A surface crowded with arginine and lysine is an awkward thing to bind. Those side chains are long, flexible and well hydrated, so a binder has to make up for the water it displaces. The site here, on a DUF2148 domain-containing protein from Bacillota, combined helices rich in such residues with a loop of mixed hydrophobic and polar character, and the binder was a nanobody. The structures and binding effects described here may be plausible, but all were computed rather than measured.

Target sequence: MLRYVEDMEAELALATAEKMVAAIKTAPKASGQDKVVAAIASGSDKDRIVRKMRKLGEEYEEEFITRDAGCLEKCKCVVLVGVRDVPHGLDHCGMCGFENCAELRKAGGNCALTTTDLGIAIGSAVSIAADSRVDNRVMYSVGKAVSQMDIFPSDVRVCYGIPLSISAKSIFFDRGPGAVLISGKDE

Starting nanobody: QVQLAETGGGLVQPGGARTLSCAASESLDSLTDMGWYRQAPGKPRELVAEIDDGDFGMYGDSLKGRFTISRDNAANTVNLQMNNLAPEDTALYYCNAEVETEDGDIDYWGQGTQVTVSS

In silico complex, binder last:
Amino acid sequence: MLRYVEDMEAELALATAEKMVAAIKTAPKASGQDKVVAAIASGSDKDRIVRKMRKLGEEYEEEFITRDAGCLEKCKCVVLVGVRDVPHGLDHCGMCGFENCAELRKAGGNCALTTTDLGIAIGSAVSIAADSRVDNRVMYSVGKAVSQMDIFPSDVRVCYGIPLSISAKSIFFDRGPGAVLISGKDE
Amino acid sequence: QVQLAETGGGLVQPGGARTLSCAASESLDSLTDMGWYRQAPGKPRELVAEIDDGDFGMYGDSLKGRFTISRDNAANTVNLQMNNLAPEDTALYYCNAEVETEDGDIDYWGQGTQVTVSS
């Protein structure tokens, strides 16, 4: 049997994404309580995320979201990761800057321990992509779109996406002269 | 020519619930995306929820969990369930349908139905 790489790119990206989700699951969590959620999107589900991102970029007038939507469109799949908004409830914690978890929830804030768990899980996931030589980027913009879609439960407010790409030239940094977005230039 | 008719508006107590319904003049199978937008006085129109032809819902910022959109192909309607309503939800709610054509997307709008949450 003869198989060409162009016919395997989607399958290879998906296989890497599955290992990344395993790494998210096994990553350490505070108090051993796993409030991290993960999914893999490809095909039409990925296209829905791209459409939502484009709508957000237009609504917010934020070019970086539209740029990131273009990157995601070119990728084979995306690992989605978020954390449930369930504070750990530790007495005398205060790491979020609030007196207690009741005041945190009243203010609509995010628990510092659960968001740290999310960051550790993301770090574990991207280490697998690096070992696999699969190009990727951790995108807030993907997460923002996902937080407004029927993908994760409604108490998942903090999300990220990690699009995966297999190509000779990185799609995430493939910019011509003058195509770099310069913060502060547009206000 | 797609005509959209909204029903279910009215006065609601804070913390109450309401279901809006949008009836389409054409089969829902011929429409790509349908959804709900709202406009409060002095504010721009904003997305509340939309649903595609695969019954996949998307919501406006901070509305997921309180609001749920669904399709009813038998009744030819798109419904918006709104829970735990607050005075901030007071607005004119519009039904929208988007149809893909060779020349781009065409939007159709209903006349709107008023939802008022007493303060």
């Amino acid at each position: 049997m003869l198989r060409y790489v162009e016919d395997m790119e989607a399958e290879l990206a998906l296989a890497t994404a599955e290992k990344m989700v395993a790494a998210i699951k096994t990553a350490p969590k505070a108090s051993g309580q796993d409030k991290v959620v993960a999914a893999i999107a490809s095909g039409s589900d990925k296209d829905r995320i791209v459409r939502k991102m484009r709508k957000l970029g237009e609504e917010y007038e934020e070019e970086f979201i539209t740029r990131d939507a273009g990157c995601l469109e070119k990728c084979k799949c995306v690992v989605l990761v978020g954390v449930r908004d369930v504070p750990h409830g530790l007495d005398h914690c205060g790491m979020c800057g609030f007196e207690n978890c009741a005041e945190l929830r009243k203010a609509g804030g995010n628990c510092a321990l659960t968001t740290t768990d999310l960051g550790i899980a993301i770090g574990s996931a991207v280490s697998i992509a690096a070992d696999s030589r699969v190009d990727n980027r951790v995108m807030y913009s993907v997460g923002k779109a996902v937080s407004q879609m029927d993908i994760f439960p409604s108490d998942v407010r903090v999300c990220y996406g990690i699009p995966l790409s297999i190509s000779a030239k990185s799609i995430f940094f493939d910019r011509g002269p003058g195509a770099v977005l310069i913060s502060g230039k547009d206000e | 020519q797609v005509q959209l008719a909204e029903t279910g508006g009215g006065l609601v107590q804070p913390g109450g619930a309401r279901t809006l319904s949008c009836a389409a003049s054409e089969s829902l199978d011929s429409l790509t995306d349908m959804g709900w937008y709202r406009q409060a006085p002095g504010k721009p129109r904003e997305l509340v929820a939309e649903i595609d032809d695969g019954d996949f819902g998307m919501y406006g910022d901070s509305l997921k969990g309180r609001f749920t959109i669904s399709r009813d192909n038998a009744a030819n309607t798109v419904n918006l369930q709104m829970n735990n309503l607050a005075p901030e939800d007071t607005a004119l709610y519009y039904c929208n349908a988007e149809v893909e054509t060779e020349d781009g997307d065409i939007d159709y709008w209903g006349q709107g139905t008023q939802v008022t949450v007493s303060s």

Numbering runs sequentially along each chain and follows no antibody scheme. In the starting model, CDR2 supplied most of the interface. Its Glu50 and Asp52 formed salt bridges with target Lys55 and Arg48, respectively, while Phe56 and Met58 lay against Arg48 and the target loop beginning at Met149. Binder Gly57 and Tyr59 made main-chain hydrogen bonds with target Asp150 and Gln148. From the framework, Asp61 paired with target Lys144, and Lys64 bonded to the target's backbone. Each design was compared with the parent sequence, meaning the best one up to that point.

The first design changed aspartate 52 to asparagine, glycine 57 to valine and tyrosine 59 to leucine, all in CDR2. Predicted binding was far weaker, and the nanobody could not be placed reliably. The mutations removed a charge facing target Arg48, added a branched side chain beside target Asp150, and took away a tyrosine that had rested against that aspartate and hydrogen-bonded to it. Any of these could have been responsible.

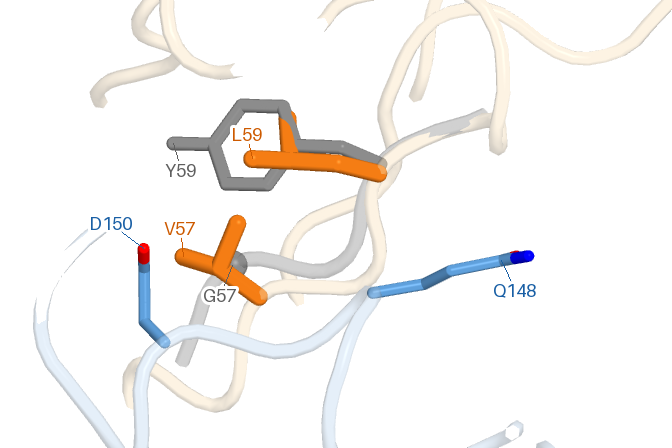
Tyrosine 59 to leucine and glycine 57 to valine, overlaid on the parent pose near target Gln148 and Asp150, with old side chains in gray, new ones in orange and target residues in blue. Here and below, any dashes link polar atoms that lie close in one sampled model; the description keeps to bonds found in a majority of the models.

Changing glycine 54 to aspartate in CDR2 increased predicted affinity. The glycine had only grazed target Arg48, whereas the aspartate formed a salt bridge with it. An arginine can engage more than one carboxylate, so there was probably room for a partner alongside binder Asp52. Although binder Met58 lost its contact with Arg48, this design became the parent sequence.

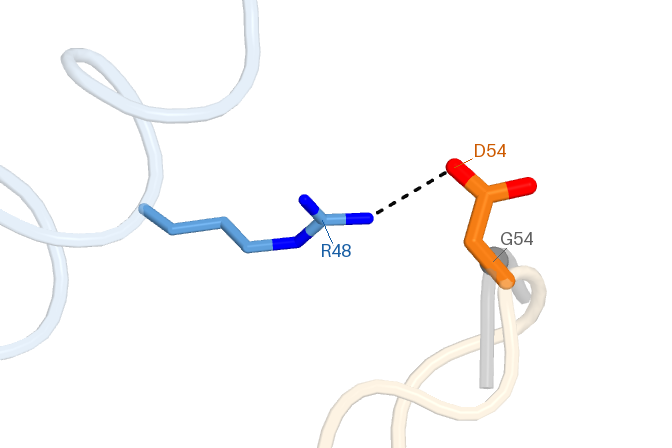
Glycine 54 to aspartate, with target Arg48.

With the mutation of tyrosine 59 to arginine, predicted affinity decreased sharply. The tyrosine had bonded through its backbone to target Lys52 and Gln148 and leaned on Asp150. Arginine might have seemed a natural partner for that aspartate, but no dependable binding mode emerged, suggesting that a flexible cation could not stand in for the ring.

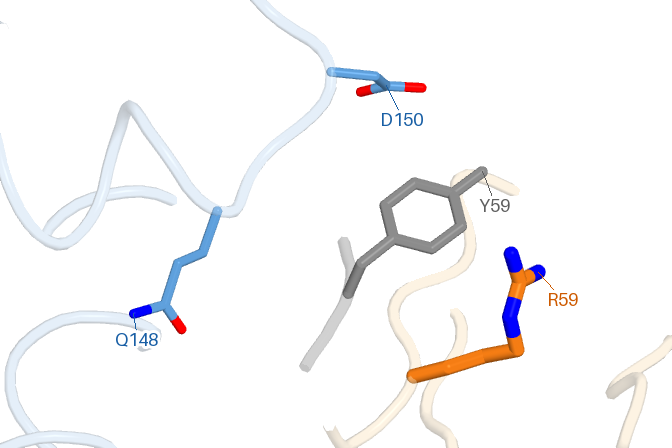
Tyrosine 59 to arginine, with target Gln148 and Asp150.

Next came phenylalanine 56 to alanine, which made predicted binding much weaker. This CDR2 ring had touched target Arg48, Met149, Asp150 and Ile151, spanning helix and loop. A methyl group presumably covered too little of that surface, and the nanobody's position became uncertain.

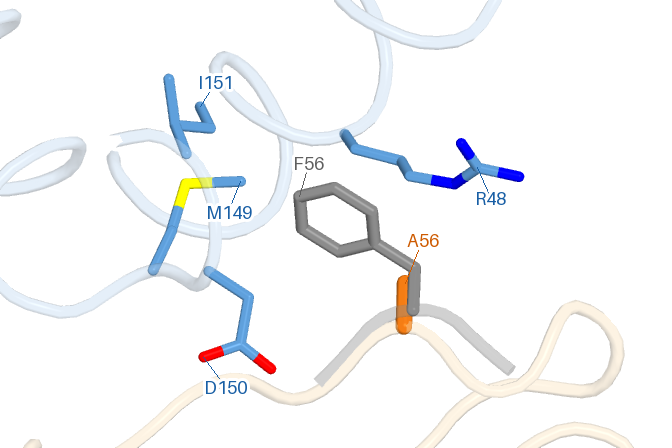
Phenylalanine 56 to alanine, with target Arg48, Met149, Asp150 and Ile151.

Mutating tyrosine 59 to serine greatly decreased predicted affinity. Serine retained a hydroxyl and could in principle have made the same backbone bonds, yet it gave no trustworthy complex. A small polar group was apparently no substitute for the whole tyrosine side chain.

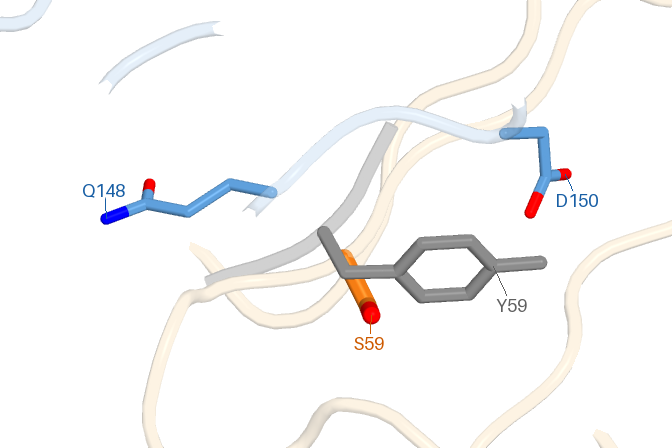
Tyrosine 59 to serine, overlaid on the parent pose near target Gln148 and Asp150.

Another design combined aspartate 33 to glutamine in CDR1 with phenylalanine 56 to tryptophan and glycine 57 to lysine. Predicted binding was weaker. Gln33 brushed target Arg51, and Lys57 kept the backbone bond to target Asp150 while adding a salt bridge. Trp56 hydrogen-bonded to target Asp45 and still met Arg48 and Ile151, but lacked the phenylalanine's contacts with Met149 and Asp150. Binder Tyr59 also came away from Asp150. The lost packing may have outweighed the new polar contacts, though the individual mutations could not be judged.

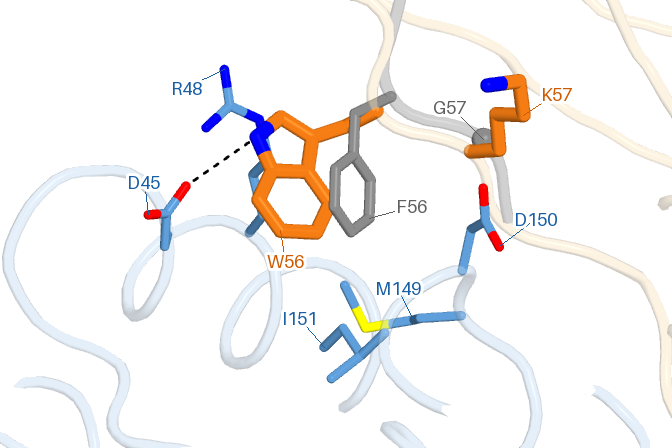
Phenylalanine 56 to tryptophan and glycine 57 to lysine, with target Asp45, Arg48, Met149, Asp150 and Ile151.

Predicted affinity decreased steeply on changing phenylalanine 56 to valine. In place of the ring's packing, valine offered only a backbone hydrogen bond to target Arg48. Binder Glu50 gained a salt bridge to that arginine while Asp54 lost its own, and binder Asp52 ended up near the like-charged target Asp45. Even the framework pairing with target Lys144 disappeared. Hydrophobicity alone seemed insufficient without the ring's reach.

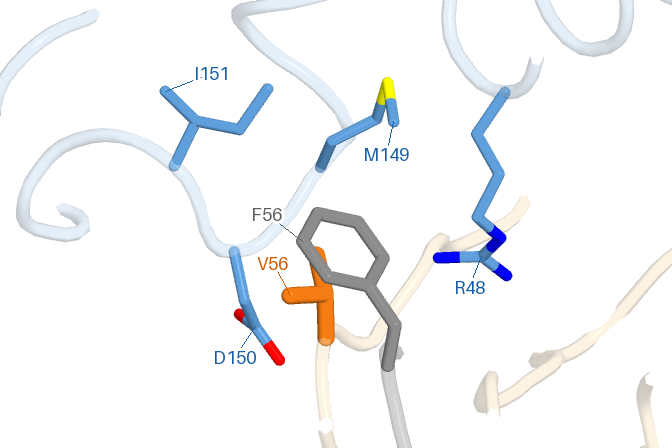
Phenylalanine 56 to valine, with target Arg48, Met149, Asp150 and Ile151.

The mutation of aspartate 33 to tryptophan gave stronger predicted binding. The aspartate had made no lasting contact, but the indole lay against target Arg51, a pairing that suits an aromatic face and a flat, positive guanidinium group. Binder Glu50 and CDR3 Glu98 gained salt bridges to the same arginine, and Met58 returned to target Arg48. The tryptophan may therefore have helped to position Arg51 as well as cover it. It joined Asp54 in the parent sequence.

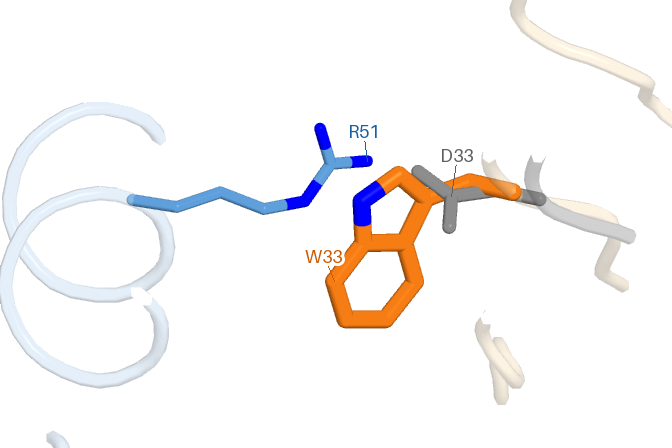
Aspartate 33 to tryptophan, with target Arg51.

Glutamate 50 to aspartate, aspartate 54 to glycine and tyrosine 59 to glutamate were then tried together, and predicted binding was far weaker. This shortened an acid paired with target Arg51, removed one paired with target Arg48 and replaced the tyrosine. No reliable structure was available to separate the effects, although losing Tyr59 alone had already been very costly.

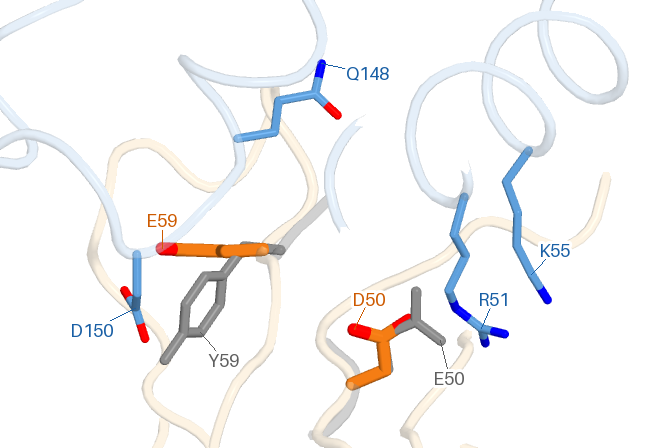
Tyrosine 59 to glutamate and glutamate 50 to aspartate, overlaid on the parent pose near target Arg51, Lys55, Gln148 and Asp150.

A design carrying aspartate 52 to phenylalanine, glycine 57 to arginine and tyrosine 59 to lysine showed a large decrease in predicted affinity. The nanobody docked differently, and these positions lost their bonds to target Arg48, Asp150, Lys52 and Gln148. Phe52 found no stable partner, Arg57 pressed against target Arg54, and Lys59 paired with target Asp47 while lying close to target Lys46. Making CDR2 more positive probably suited this basic surface poorly.

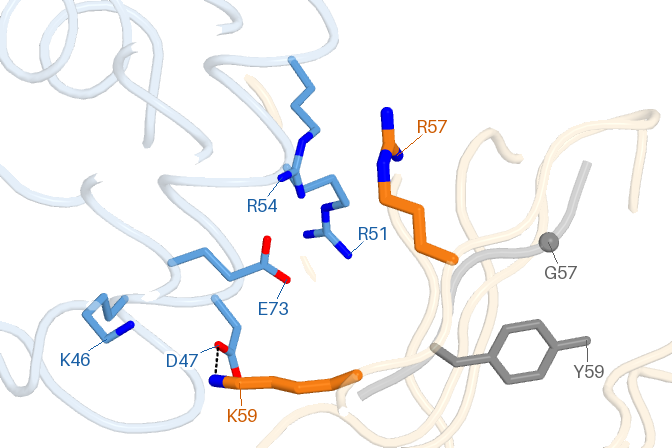
Tyrosine 59 to lysine and glycine 57 to arginine, with the parent overlaid on the new pose near target Lys46, Asp47, Arg51, Arg54 and Glu73.

Changing tyrosine 59 to asparagine left predicted binding much weaker, with no well-defined complex. In this parent sequence, the tyrosine's steady contacts were just its backbone bonds to target Lys52 and Gln148, so the contacts did not explain the loss. Perhaps the ring helped hold that stretch of backbone in shape.

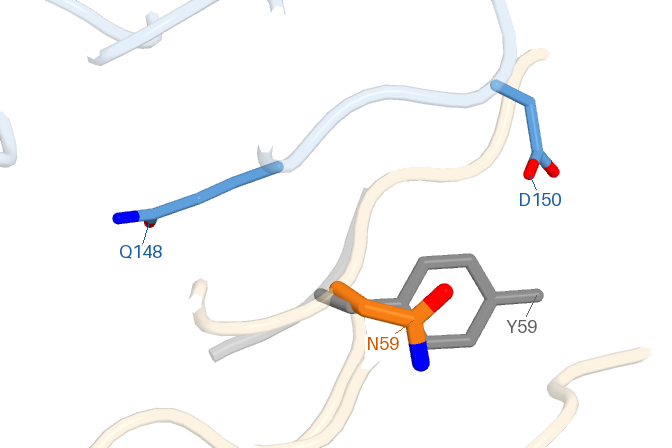
Tyrosine 59 to asparagine, overlaid on the parent pose near target Gln148 and Asp150.

For aspartate 52 to tyrosine, predicted affinity decreased greatly. The new ring rested on target Arg48, but the salt bridge was gone. So were the contacts of binder Met58, Asp61 and Glu98 with target Arg48, Lys144 and Lys55, respectively. Unlike the aspartate at position 33, this one already had a partner, and aromatic packing apparently could not replace the charge pair.

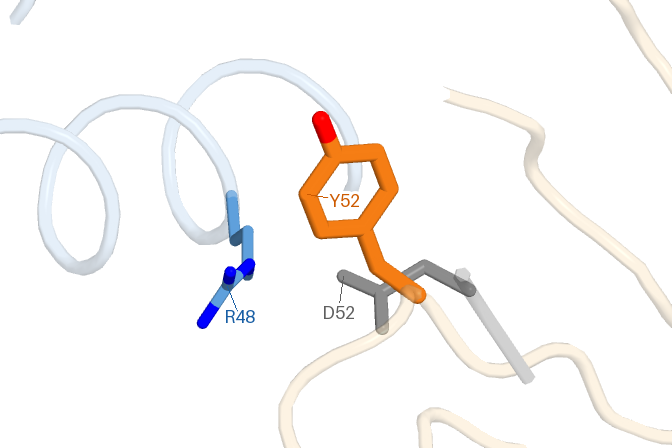
Aspartate 52 to tyrosine, with target Arg48.

Mutating tyrosine 59 to glycine produced far weaker predicted binding and no credible placement. The atoms that had bonded to target Lys52 and Gln148 were still present, but losing the ring and loosening the backbone may have made them harder to align.

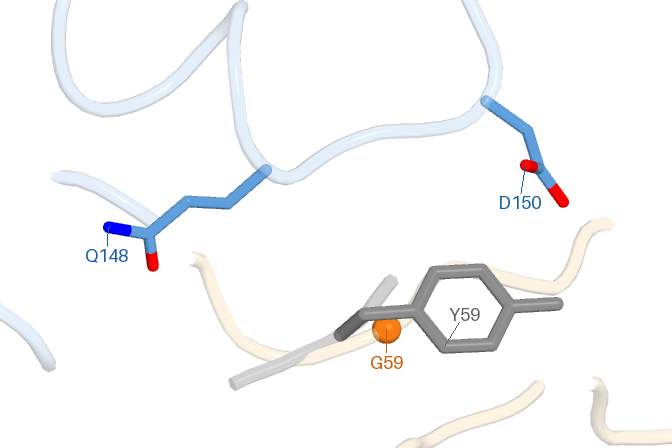
Tyrosine 59 to glycine, overlaid on the parent pose near target Gln148 and Asp150.

The next design changed aspartate 54 to threonine, glycine 57 to tryptophan and, in CDR3, glutamate 100 to aspartate. Predicted affinity decreased sharply. Thr54 made a hydrogen bond to target Arg48 in place of the salt bridge, and binder Glu98 lost target Lys55. Trp57 kept the backbone bond to target Asp150 and added packing and hydrogen bonding there, while position 100 stayed out of steady contact. Poorer charge pairing was a plausible cause, but the tryptophan's bulk could also have contributed.

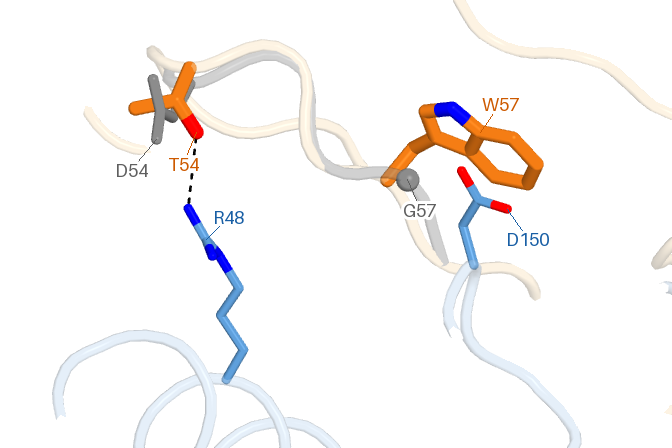
Glycine 57 to tryptophan and aspartate 54 to threonine, with target Arg48 and Asp150.

With phenylalanine 56 to arginine, predicted binding was weaker. Arg56 formed a salt bridge with target Asp45, but lay against the like-charged Arg48 and no longer covered Met149, Asp150 or Ile151. The penalty was smaller than for alanine or valine, possibly because a long side chain still filled part of the space.

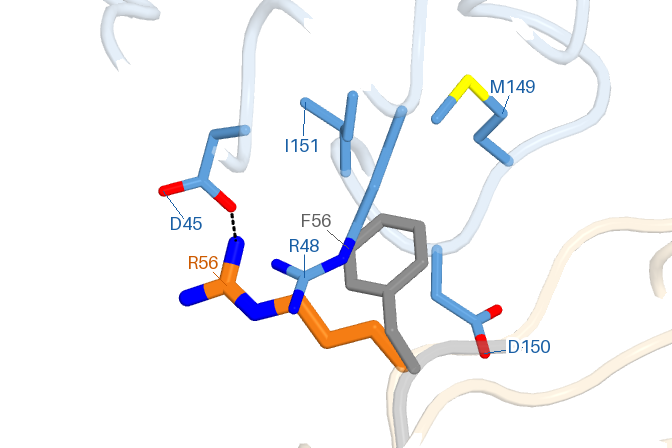
Phenylalanine 56 to arginine, with target Asp45, Arg48, Met149, Asp150 and Ile151.

Leucine 31 to phenylalanine, methionine 58 to serine and glutamate 100 to glutamine made one change in each CDR, and predicted affinity increased. Ser58 exchanged the methionine's packing against target Arg48, Lys52 and Met149 for a hydrogen bond to Lys52. Gln100 came into light contact with target Arg51, while Phe31, like the leucine, had no persistent partner. Binder Asp61 lost a hydrogen bond to target Tyr60. A hydroxyl may have suited the lysine's charged tip, but no mutation was tested alone, and all three entered the parent sequence.

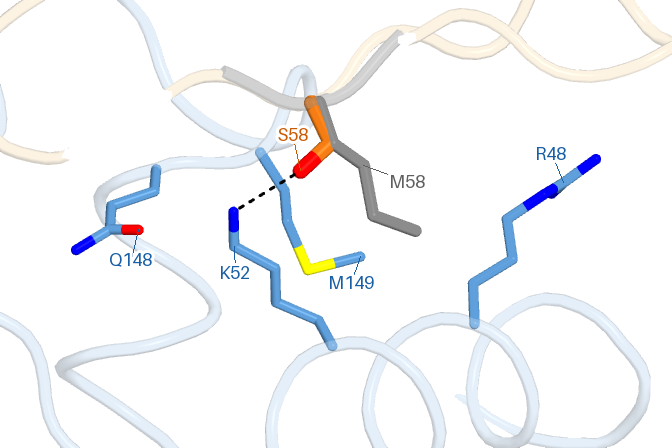
Methionine 58 to serine, with target Arg48, Lys52, Gln148 and Met149.

Changing aspartate 54 to glutamate left predicted affinity essentially unchanged. The salt bridge to target Arg48 persisted, suggesting that charge mattered more here than exact length. The parent sequence kept its aspartate.

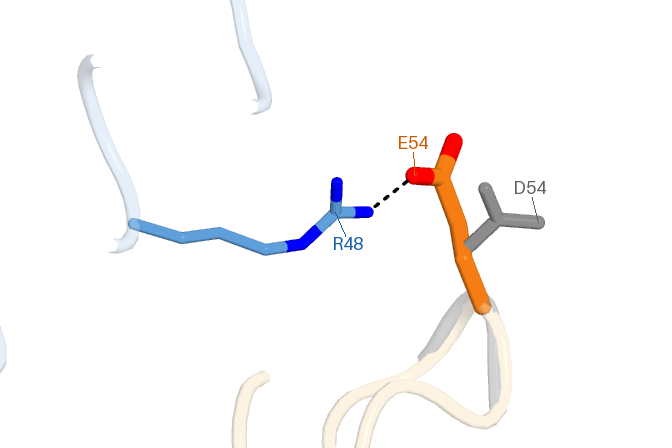
Aspartate 54 to glutamate, with target Arg48.

Combining glutamate 50 to glutamine, tyrosine 59 to glycine and glutamine 100 to aspartate made predicted binding far weaker, and the complex could not be modelled with confidence. Neutralizing a partner of target Arg51 may have hurt, but the glycine mutation had caused a large loss by itself, so little could be learned about the others.

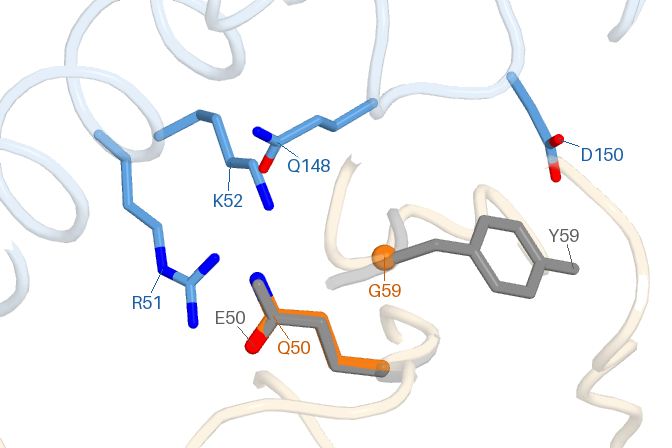
Tyrosine 59 to glycine and glutamate 50 to glutamine, overlaid on the parent pose near target Arg51, Lys52, Gln148 and Asp150.

The best design overall carried leucine 31 to phenylalanine, aspartate 33 to tryptophan, glycine 54 to aspartate, methionine 58 to serine and glutamate 100 to glutamine. Its predicted binding was far stronger than that of the starting nanobody, and its interface was modelled with confidence.

Final sequence: QVQLAETGGGLVQPGGARTLSCAASESLDSFTWMGWYRQAPGKPRELVAEIDDDDFGSYGDSLKGRFTISRDNAANTVNLQMNNLAPEDTALYYCNAEVQTEDGDIDYWGQGTQVTVSS

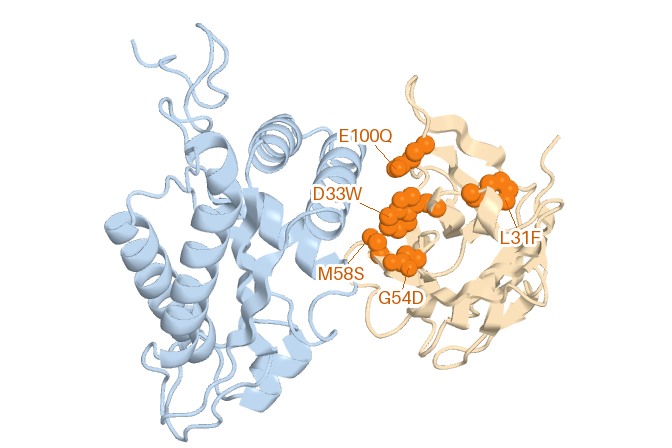
The whole final complex, with the target in pale blue, the binder in pale orange and side chains that differ from the start as orange spheres.

For this target, the predictions favored acids facing the basic helical surface, together with a few well-placed aromatic rings. Target Arg48 was best served by binder Asp52 and either acid at position 54. Target Arg51 was met by Trp33, Glu50 and Glu98, the last also reaching target Lys55. Phe56 was the best side chain tried for spanning helix and loop, and every design lacking Tyr59 had far weaker predicted binding. Binder Gly57 and Ser58 supplied hydrogen bonds to target Asp150 and Lys52, though neither position was varied alone, and framework Asp61 and Lys64 kept their contacts without ever being mutated. The predictions argued against replacing Tyr59, shrinking Phe56, removing the acids around target Arg48 or adding positive charge to CDR2, even when it brought a new salt bridge.